Client: The target is the flagellar protein FlgN from Sphingomonadales.

Target sequence: MSTTHETIAGQVGTLLHKLEMLIDEAVSCGAELTAALPRARVEAKLPAVVGQHSLDTLSEAVQSLVAARRQTVATHKHLDKVRELMGLPVISFGEESPKPDDKVFTTGAARTDHLRIAA

Starting minibinder: MKEAAEKFKEKLKEILRYMDDNRDELLEAVKKAAGGNEEIERAGRTGLENTYDLVEAILEAVEAEQ

The predicted pose of the binder on its target:
């Protein structure tokens, strides 16, 4: 019983860590693309209006990815606190305890409207 | 440029595939780790759901830029 709880809690930490890594890779790719778009426009000698819609969409996408990262990190820290209270080993990458309800994003449906419109 | 956009889309898809492949395991583990505390379980589930929904919306927006 205690071994099962310890194993499950360790698995959650491992799964969240992998998700955090995947989000970081996506953030990195998005940032690289954001840098490349205006450079490509200049190299092609195109007017500044070219690619504005794509740049707007990508900027919002990167910001949303960072928000997803923040929620994942907060979830990870919250579960680490629960493990500490239950007497299990705590595995955490964050040292501060962010407030889970202190988010700027609204829940699900509202956030997709501005991304969908950008299409 | 096309290659960078495809790489970005592939990373977004990788996140969604990972979360889809492990969704039941993640939710079950959060539920068990919460130990009957409904607020903690809800926070974990909501965080995972919000993450998925955000990435899915981003992928839809990026795919529409083709």
């Amino acid at each position: 019983m205690s071994t099962t709880h310890e194993t499950i809690a360790g698995q959650v930490g491992t799964l969240l860590h992998k998700l955090e890594m995947l989000i970081d890779e996506a953030v990195s790719c998005g940032a690289e693309l954001t840098a490349a778009l205006p450079r490509a426009r200049v190299e092609a000698k195109l007017p500044a209006v070219v690619g504005q819609h794509s740049l707007d969409t990508l900027s919002e996408a990167v910001q949303s990815l960072v928000a997803a990262r923040r929620q994942t990190v907060a979830t990870h820290k919250h579960l680490d606190k629960v493990r500490e209270l239950m007497g299990l080993p705590v595995i955490s990458f964050g040292e501060e305890s962010p407030k889970p309800d202190d988010k700027v994003f609204t829940t699900g449906a509202a956030r997709t409207d501005h991304l969908r419109i950008a299409a | 440029m096309k290659e960078a956009a495809e790489k970005f889309k592939e990373k977004l898809k990788e996140i969604l595939r990972y979360m889809d492949d492990n969704r039941d395991e993640l939710l079950e583990a959060v539920k068990k780790a919460a130990g009957g505390n409904e607020e903690i379980e809800r926070a974990g589930r909501t965080g995972l759901e919000n993450t998925y929904d955000l990435v899915e919306a981003i992928l839809e927006a990026v795919e529409a830029e083709q």

Consultant: The structures and binding effects discussed here are computed rather than measured, so however plausible, they remain predictions.

Client: The first round makes Ala5Leu, Lys7Glu, Lys11Asn and Glu25Leu in the binder's first helix. What happens?

Consultant: The variant ranks about level with the start, which we keep. Leu5 reaches the target's Leu33 better than alanine does, but Asn11 gives up lysine's salt bridge to the target's Glu25. Position 7 still touches the target's Cys29, while Leu25 only grazes its Leu15. Gains and losses may cancel.

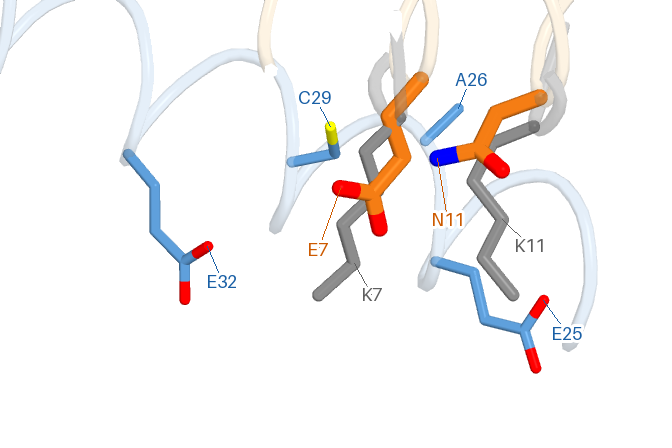
Lys11Asn and Lys7Glu near the target's Glu25, Ala26, Cys29 and Glu32, with old side chains gray, new ones orange and target residues blue. Throughout, dashed lines are the polar contacts of just the one model drawn; only those that persist from model to model count as bonds in the text.

Client: What about Tyr18Phe, in the same helix?

Consultant: Predicted binding is essentially unchanged, so Tyr18 stays. Both rings lie against the target's Leu15, Lys18, Leu19 and Leu22. Only tyrosine hydrogen bonds to the backbone of that Leu15, which suggests the ring matters more than its hydroxyl.

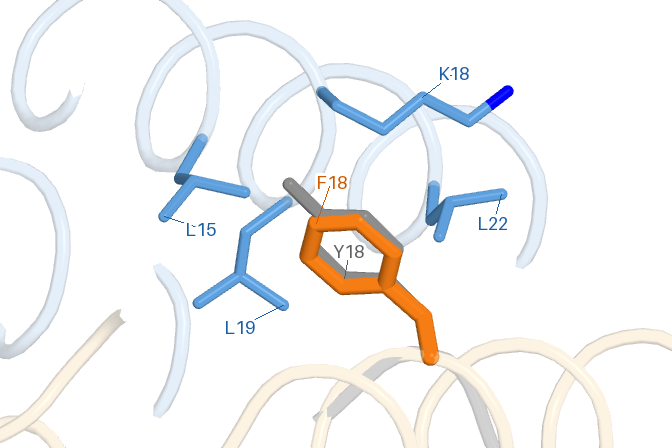
Tyr18Phe beside the target's Leu15, Lys18, Leu19 and Leu22.

Client: And Glu65Met, at the end of the binder's second helix?

Consultant: It is predicted to improve binding and gives the best design so far. Glutamate hydrogen bonds to the target's His53, Ser54 and Thr57, whereas methionine rests against Thr57 and Leu58. Nonpolar contact seems worth more here than hydrogen bonds that water could also supply.

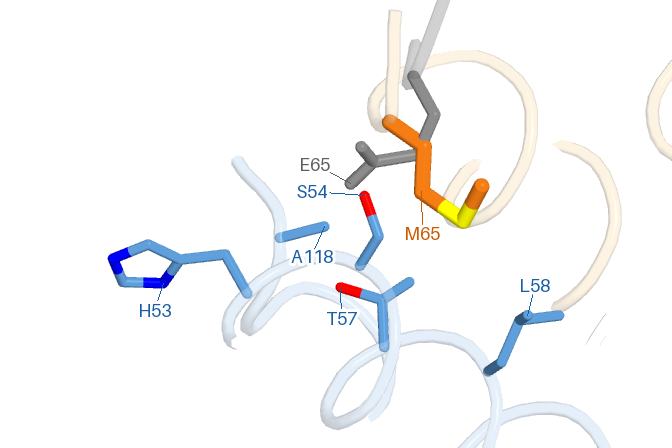
Glu65Met with the target's His53, Ser54, Thr57 and Leu58.

Client: How does Phe8Leu, in the first helix, compare?

Consultant: It ranks far lower and is dropped. Phe8 sits among the target's Ala26, Cys29, Gly30, Leu33, Leu58 and Leu65. With leucine, no reliable bound arrangement emerges, perhaps because the smaller side chain cannot fill this hydrophobic pocket.

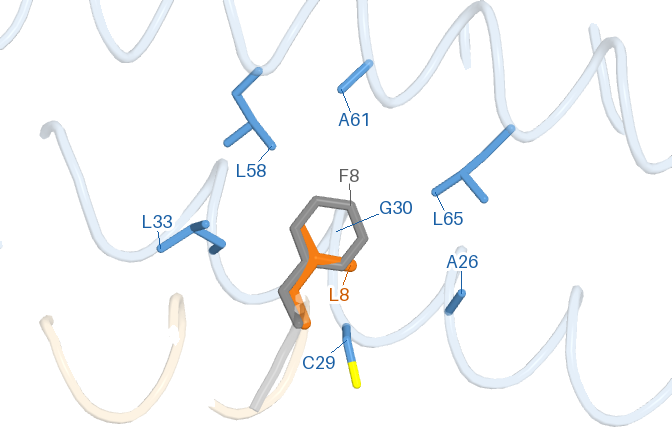
Phe8Leu among the target's Ala26, Cys29, Gly30, Leu33, Leu58 and Leu65.

Client: What does Gly44Tyr do in the second helix?

Consultant: This substitution is expected to help, and it carries forward. Glycine hardly reaches the target's Thr75, while tyrosine meets Thr75, His78 and Pro100 and hydrogen bonds to His78. The binder shifts, and its Thr51 loses a hydrogen bond to the target's Thr72, but the newly covered surface probably compensates.

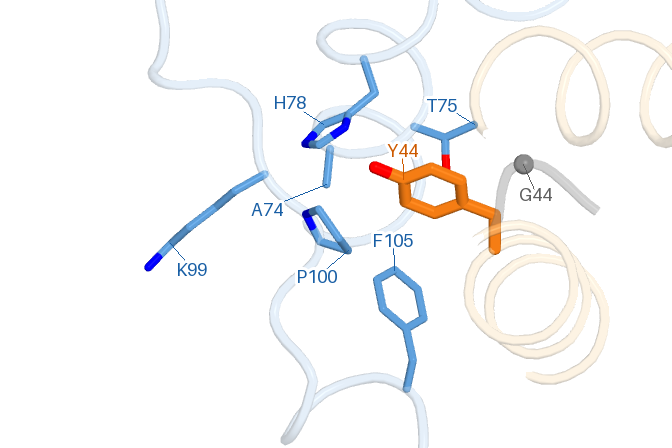
Gly44Tyr near the target's Thr75, His78 and Pro100.

Client: Next is Ala33Asp, late in the first helix.

Consultant: That is predicted to impair binding severely, so Ala33 remains. Alanine touches the target's Leu79, but aspartate only brushes Ile8 and Ala9. The binder moves, and its Tyr44 no longer lies against the target's His78. A charge is probably costly in such nonpolar surroundings.

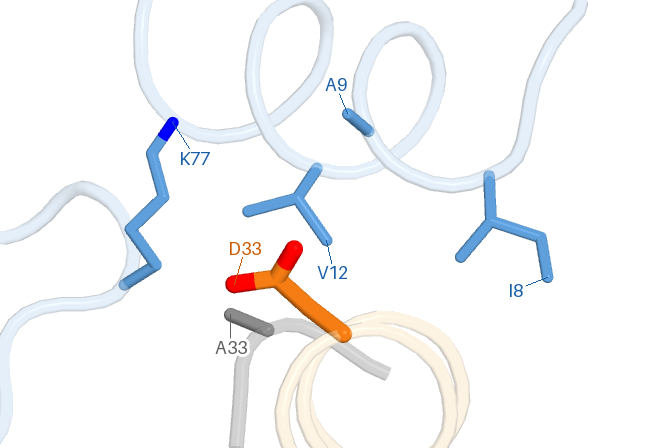
Ala33Asp near the target's Ile8, Ala9 and Val12, with the old binder laid onto the new pose.

Client: How about Asn22Leu, midway along that helix?

Consultant: It ranks lower, and we keep asparagine. Asn22 rests on the target's Leu15, which leucine scarcely touches despite being more hydrophobic. As the binder resettles, Ala29 and Ala33 lose the target's Val12 and Leu79, respectively. New contacts elsewhere apparently do not make up for that.

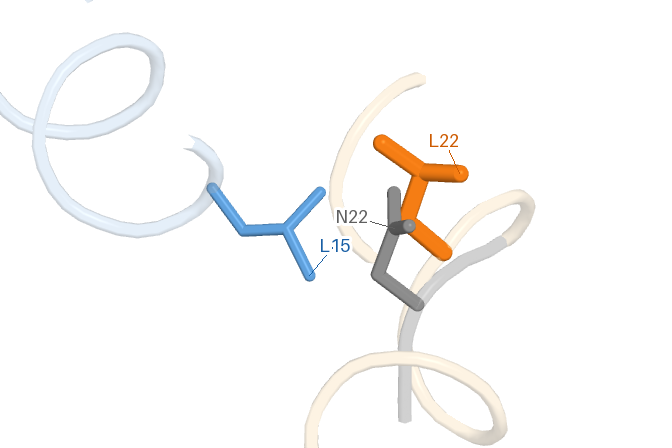
Asn22Leu beside the target's Leu15.

Client: What if Met1Tyr, Phe8His, Glu14Asn and Ala33Met come together?

Consultant: The set is expected to hurt badly and is discarded. No dependable complex is predicted. In the best design so far, Met1 contacts the target's Ala36 and Leu37, Glu14 its Leu22, and Ala33 its Leu79. Polar histidine in the Phe8 pocket is a plausible cause, but this round cannot isolate it.

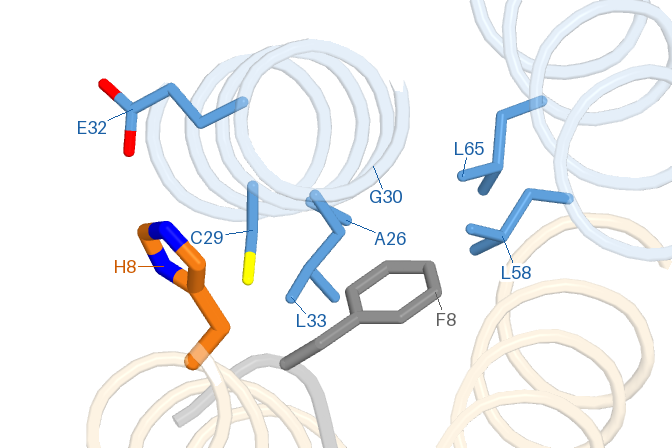
Phe8His with the target's Cys29, Gly30, Leu33, Leu58 and Leu65.

Client: And Leu12Phe alone, a helical turn beyond Phe8?

Consultant: It ranks far below the best design so far, so Leu12 stays. Leucine contacts the target's Leu65, while the phenylalanine variant has no trustworthy placement. A rigid, bulkier ring may fit poorly beside Phe8.

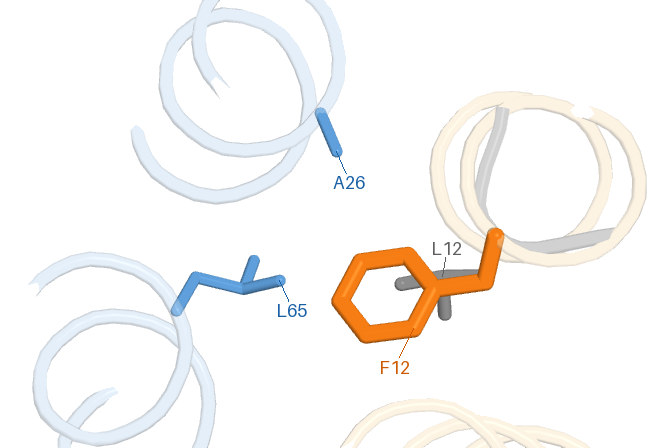
Leu12Phe near the target's Ala26 and Leu65, with the variant laid onto the earlier design's pose.

Client: What comes of Gly47Glu, in the second helix?

Consultant: Predicted binding improves, and we adopt it. Glycine makes little contact with the target's Gln71, whereas glutamate lies against Gln71 and Phe105. Some contacts elsewhere lapse, but the longer side chain probably fills a gap, and it may also steady the helix.

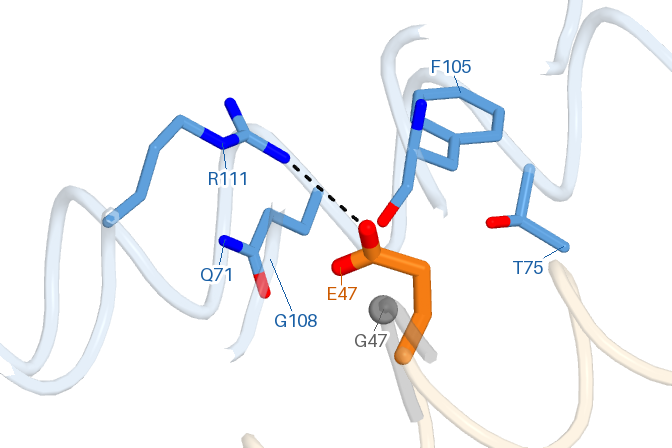
Gly47Glu near the target's Gln71, Thr75 and Phe105.

Client: Then Tyr44Trp, a turn earlier?

Consultant: Tryptophan is expected to hurt, so tyrosine is retained. Both contact the target's Thr75 and His78, and tryptophan adds Leu79. The contacts do not explain the decline, though evidently more bulk is not enough here.

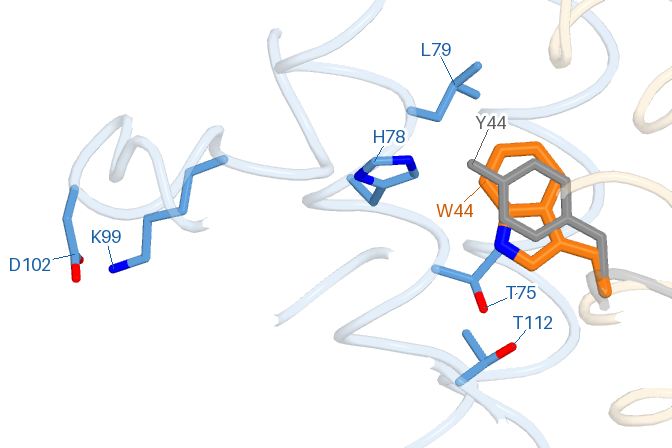
Tyr44Trp beside the target's Thr75, His78 and Leu79.

Client: How does Phe8Gln fare?

Consultant: It ranks much lower and is set aside. Its position on the target is uncertain. A polar amide is probably a poor replacement for the ring that reaches the target's Leu33, Leu58 and Leu65.

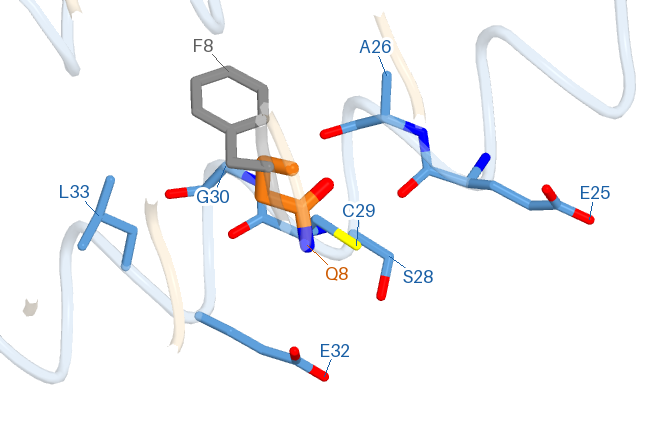
Phe8Gln near the target's Ala26, Cys29, Gly30 and Leu33, with the variant laid onto the earlier design's pose.

Client: And Phe8Leu again, now with Tyr44 and Glu47 present?

Consultant: Again it is predicted to impair binding greatly, and Phe8 stays. This time there is a complex to inspect: leucine keeps the target's Ala26, Cys29 and Gly30 but misses Leu33, Leu58 and Leu65. That suggests the pocket needs reach as well as hydrophobicity.

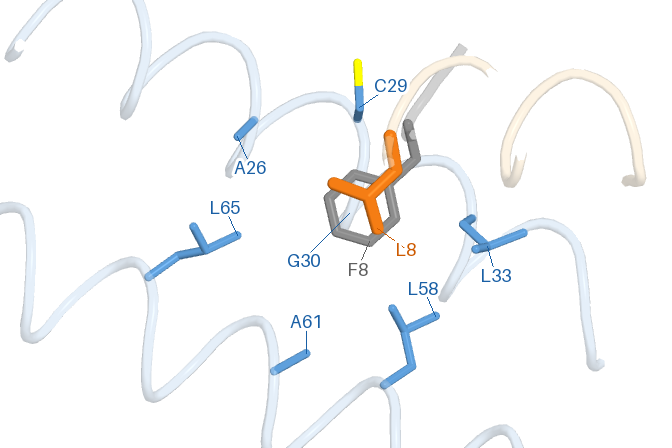
Phe8Leu with the target's Ala26, Cys29, Gly30, Leu33, Leu58 and Leu65.

Client: What about Ala5Phe and Leu12Phe in the first helix, with Glu39Tyr and Thr51Leu in the second?

Consultant: Together they rank far lower, and none is kept. Phe5 and Phe12 retain the target's Leu33 and Leu65, respectively, and position 39 still has no consistent partner. Leu51 meets the target's Leu19 and Ala68, improving on threonine's faint contacts, but the binder shifts and its Ile58 loses the target's Leu65. Leu12Phe is suspect given its earlier result, though the others may contribute.

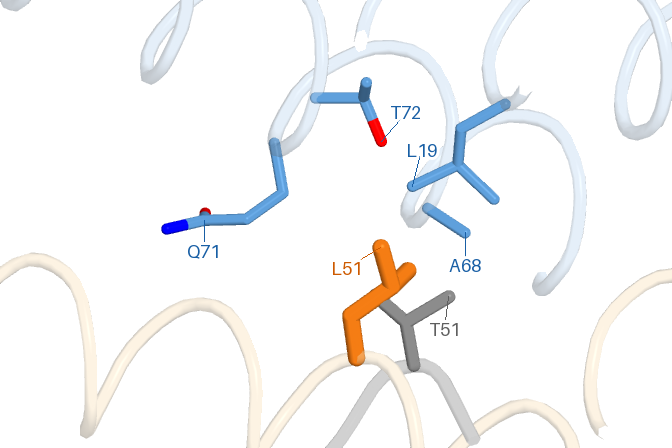
Thr51Leu near the target's Leu19, Ala68, Gln71 and Thr72.

Client: And Glu10Ser, Leu26Phe and Lys32Ala in the first helix, plus Tyr44Ser?

Consultant: This combination ranks higher and becomes the best design so far. Phe26 keeps leucine's contact with the target's Leu15 and adds Leu19. Ala32 touches the target's Ile8, as lysine does, adds Ala9, and hydrogen bonds through its backbone to His5. Ser44 trades the target's Thr75 and His78 for Leu79, while position 10 has no lasting contact either way.

The binder also shifts, bringing its Ala33 against the target's Val12 and its Ile40 against Val82. A closer fit may explain the gain, but no single substitution can take the credit.

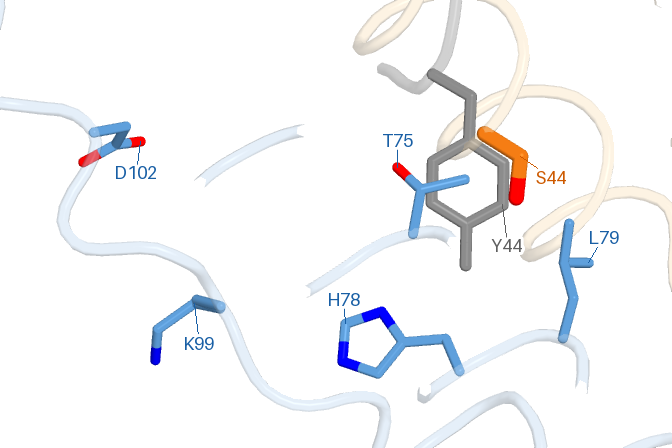
Tyr44Ser near the target's Thr75, His78 and Leu79.

Client: What does Leu54Ala do, in the second helix?

Consultant: It is predicted to make little difference, so Leu54 remains. Leucine touches the target's Ser64 and Ala68, while alanine makes no steady contact. That patch seems to contribute little.

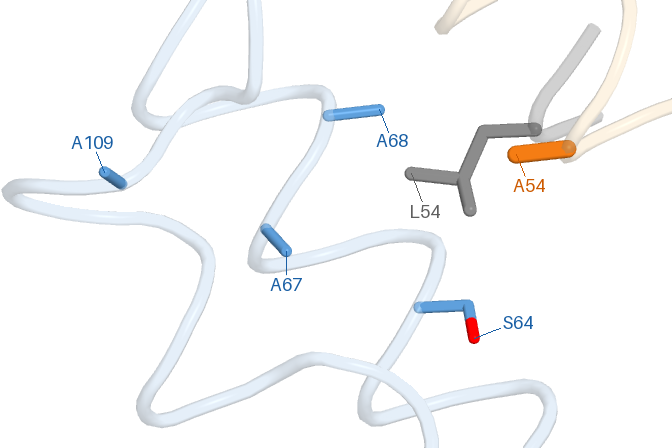
Leu54Ala beside the target's Ser64, Ala67 and Ala68.

Client: Which design is best overall?

Consultant: The one carrying Glu10Ser, Leu26Phe, Lys32Ala, Gly44Ser (by way of tyrosine), Gly47Glu and Glu65Met. It ranks far above the start, with a confidently predicted interface.

Its sequence is: MKEAAEKFKSKLKEILRYMDDNRDEFLEAVKAAAGGNEEIERASRTELENTYDLVEAILEAVEAMQ

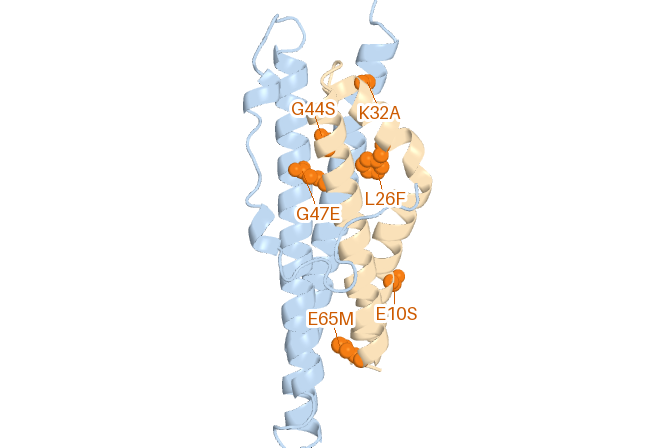
The whole final complex, with the target pale blue, the binder pale orange and side chains that differ from the start as orange spheres.

Client: So what does this target want from a binder?

Consultant: The predictions favor a largely hydrophobic face anchored by Phe8, which reaches the target's Leu33, Leu58 and Leu65, with leucine beside it at position 12. Either tyrosine or phenylalanine suits position 18, and Phe26 covers the target's Leu15 and Leu19, though it was never tested alone. They also favor alanine at 33, methionine at 65, and glutamate at 47, which in the final model hydrogen bonds to the target's Thr75.

Position 44 seems to depend on context: tyrosine outranks glycine and tryptophan, yet the best design has serine. Position 54 tolerates trimming. The predictions argue against smaller or polar residues at 8, phenylalanine at 12, leucine at 22 and aspartate at 33.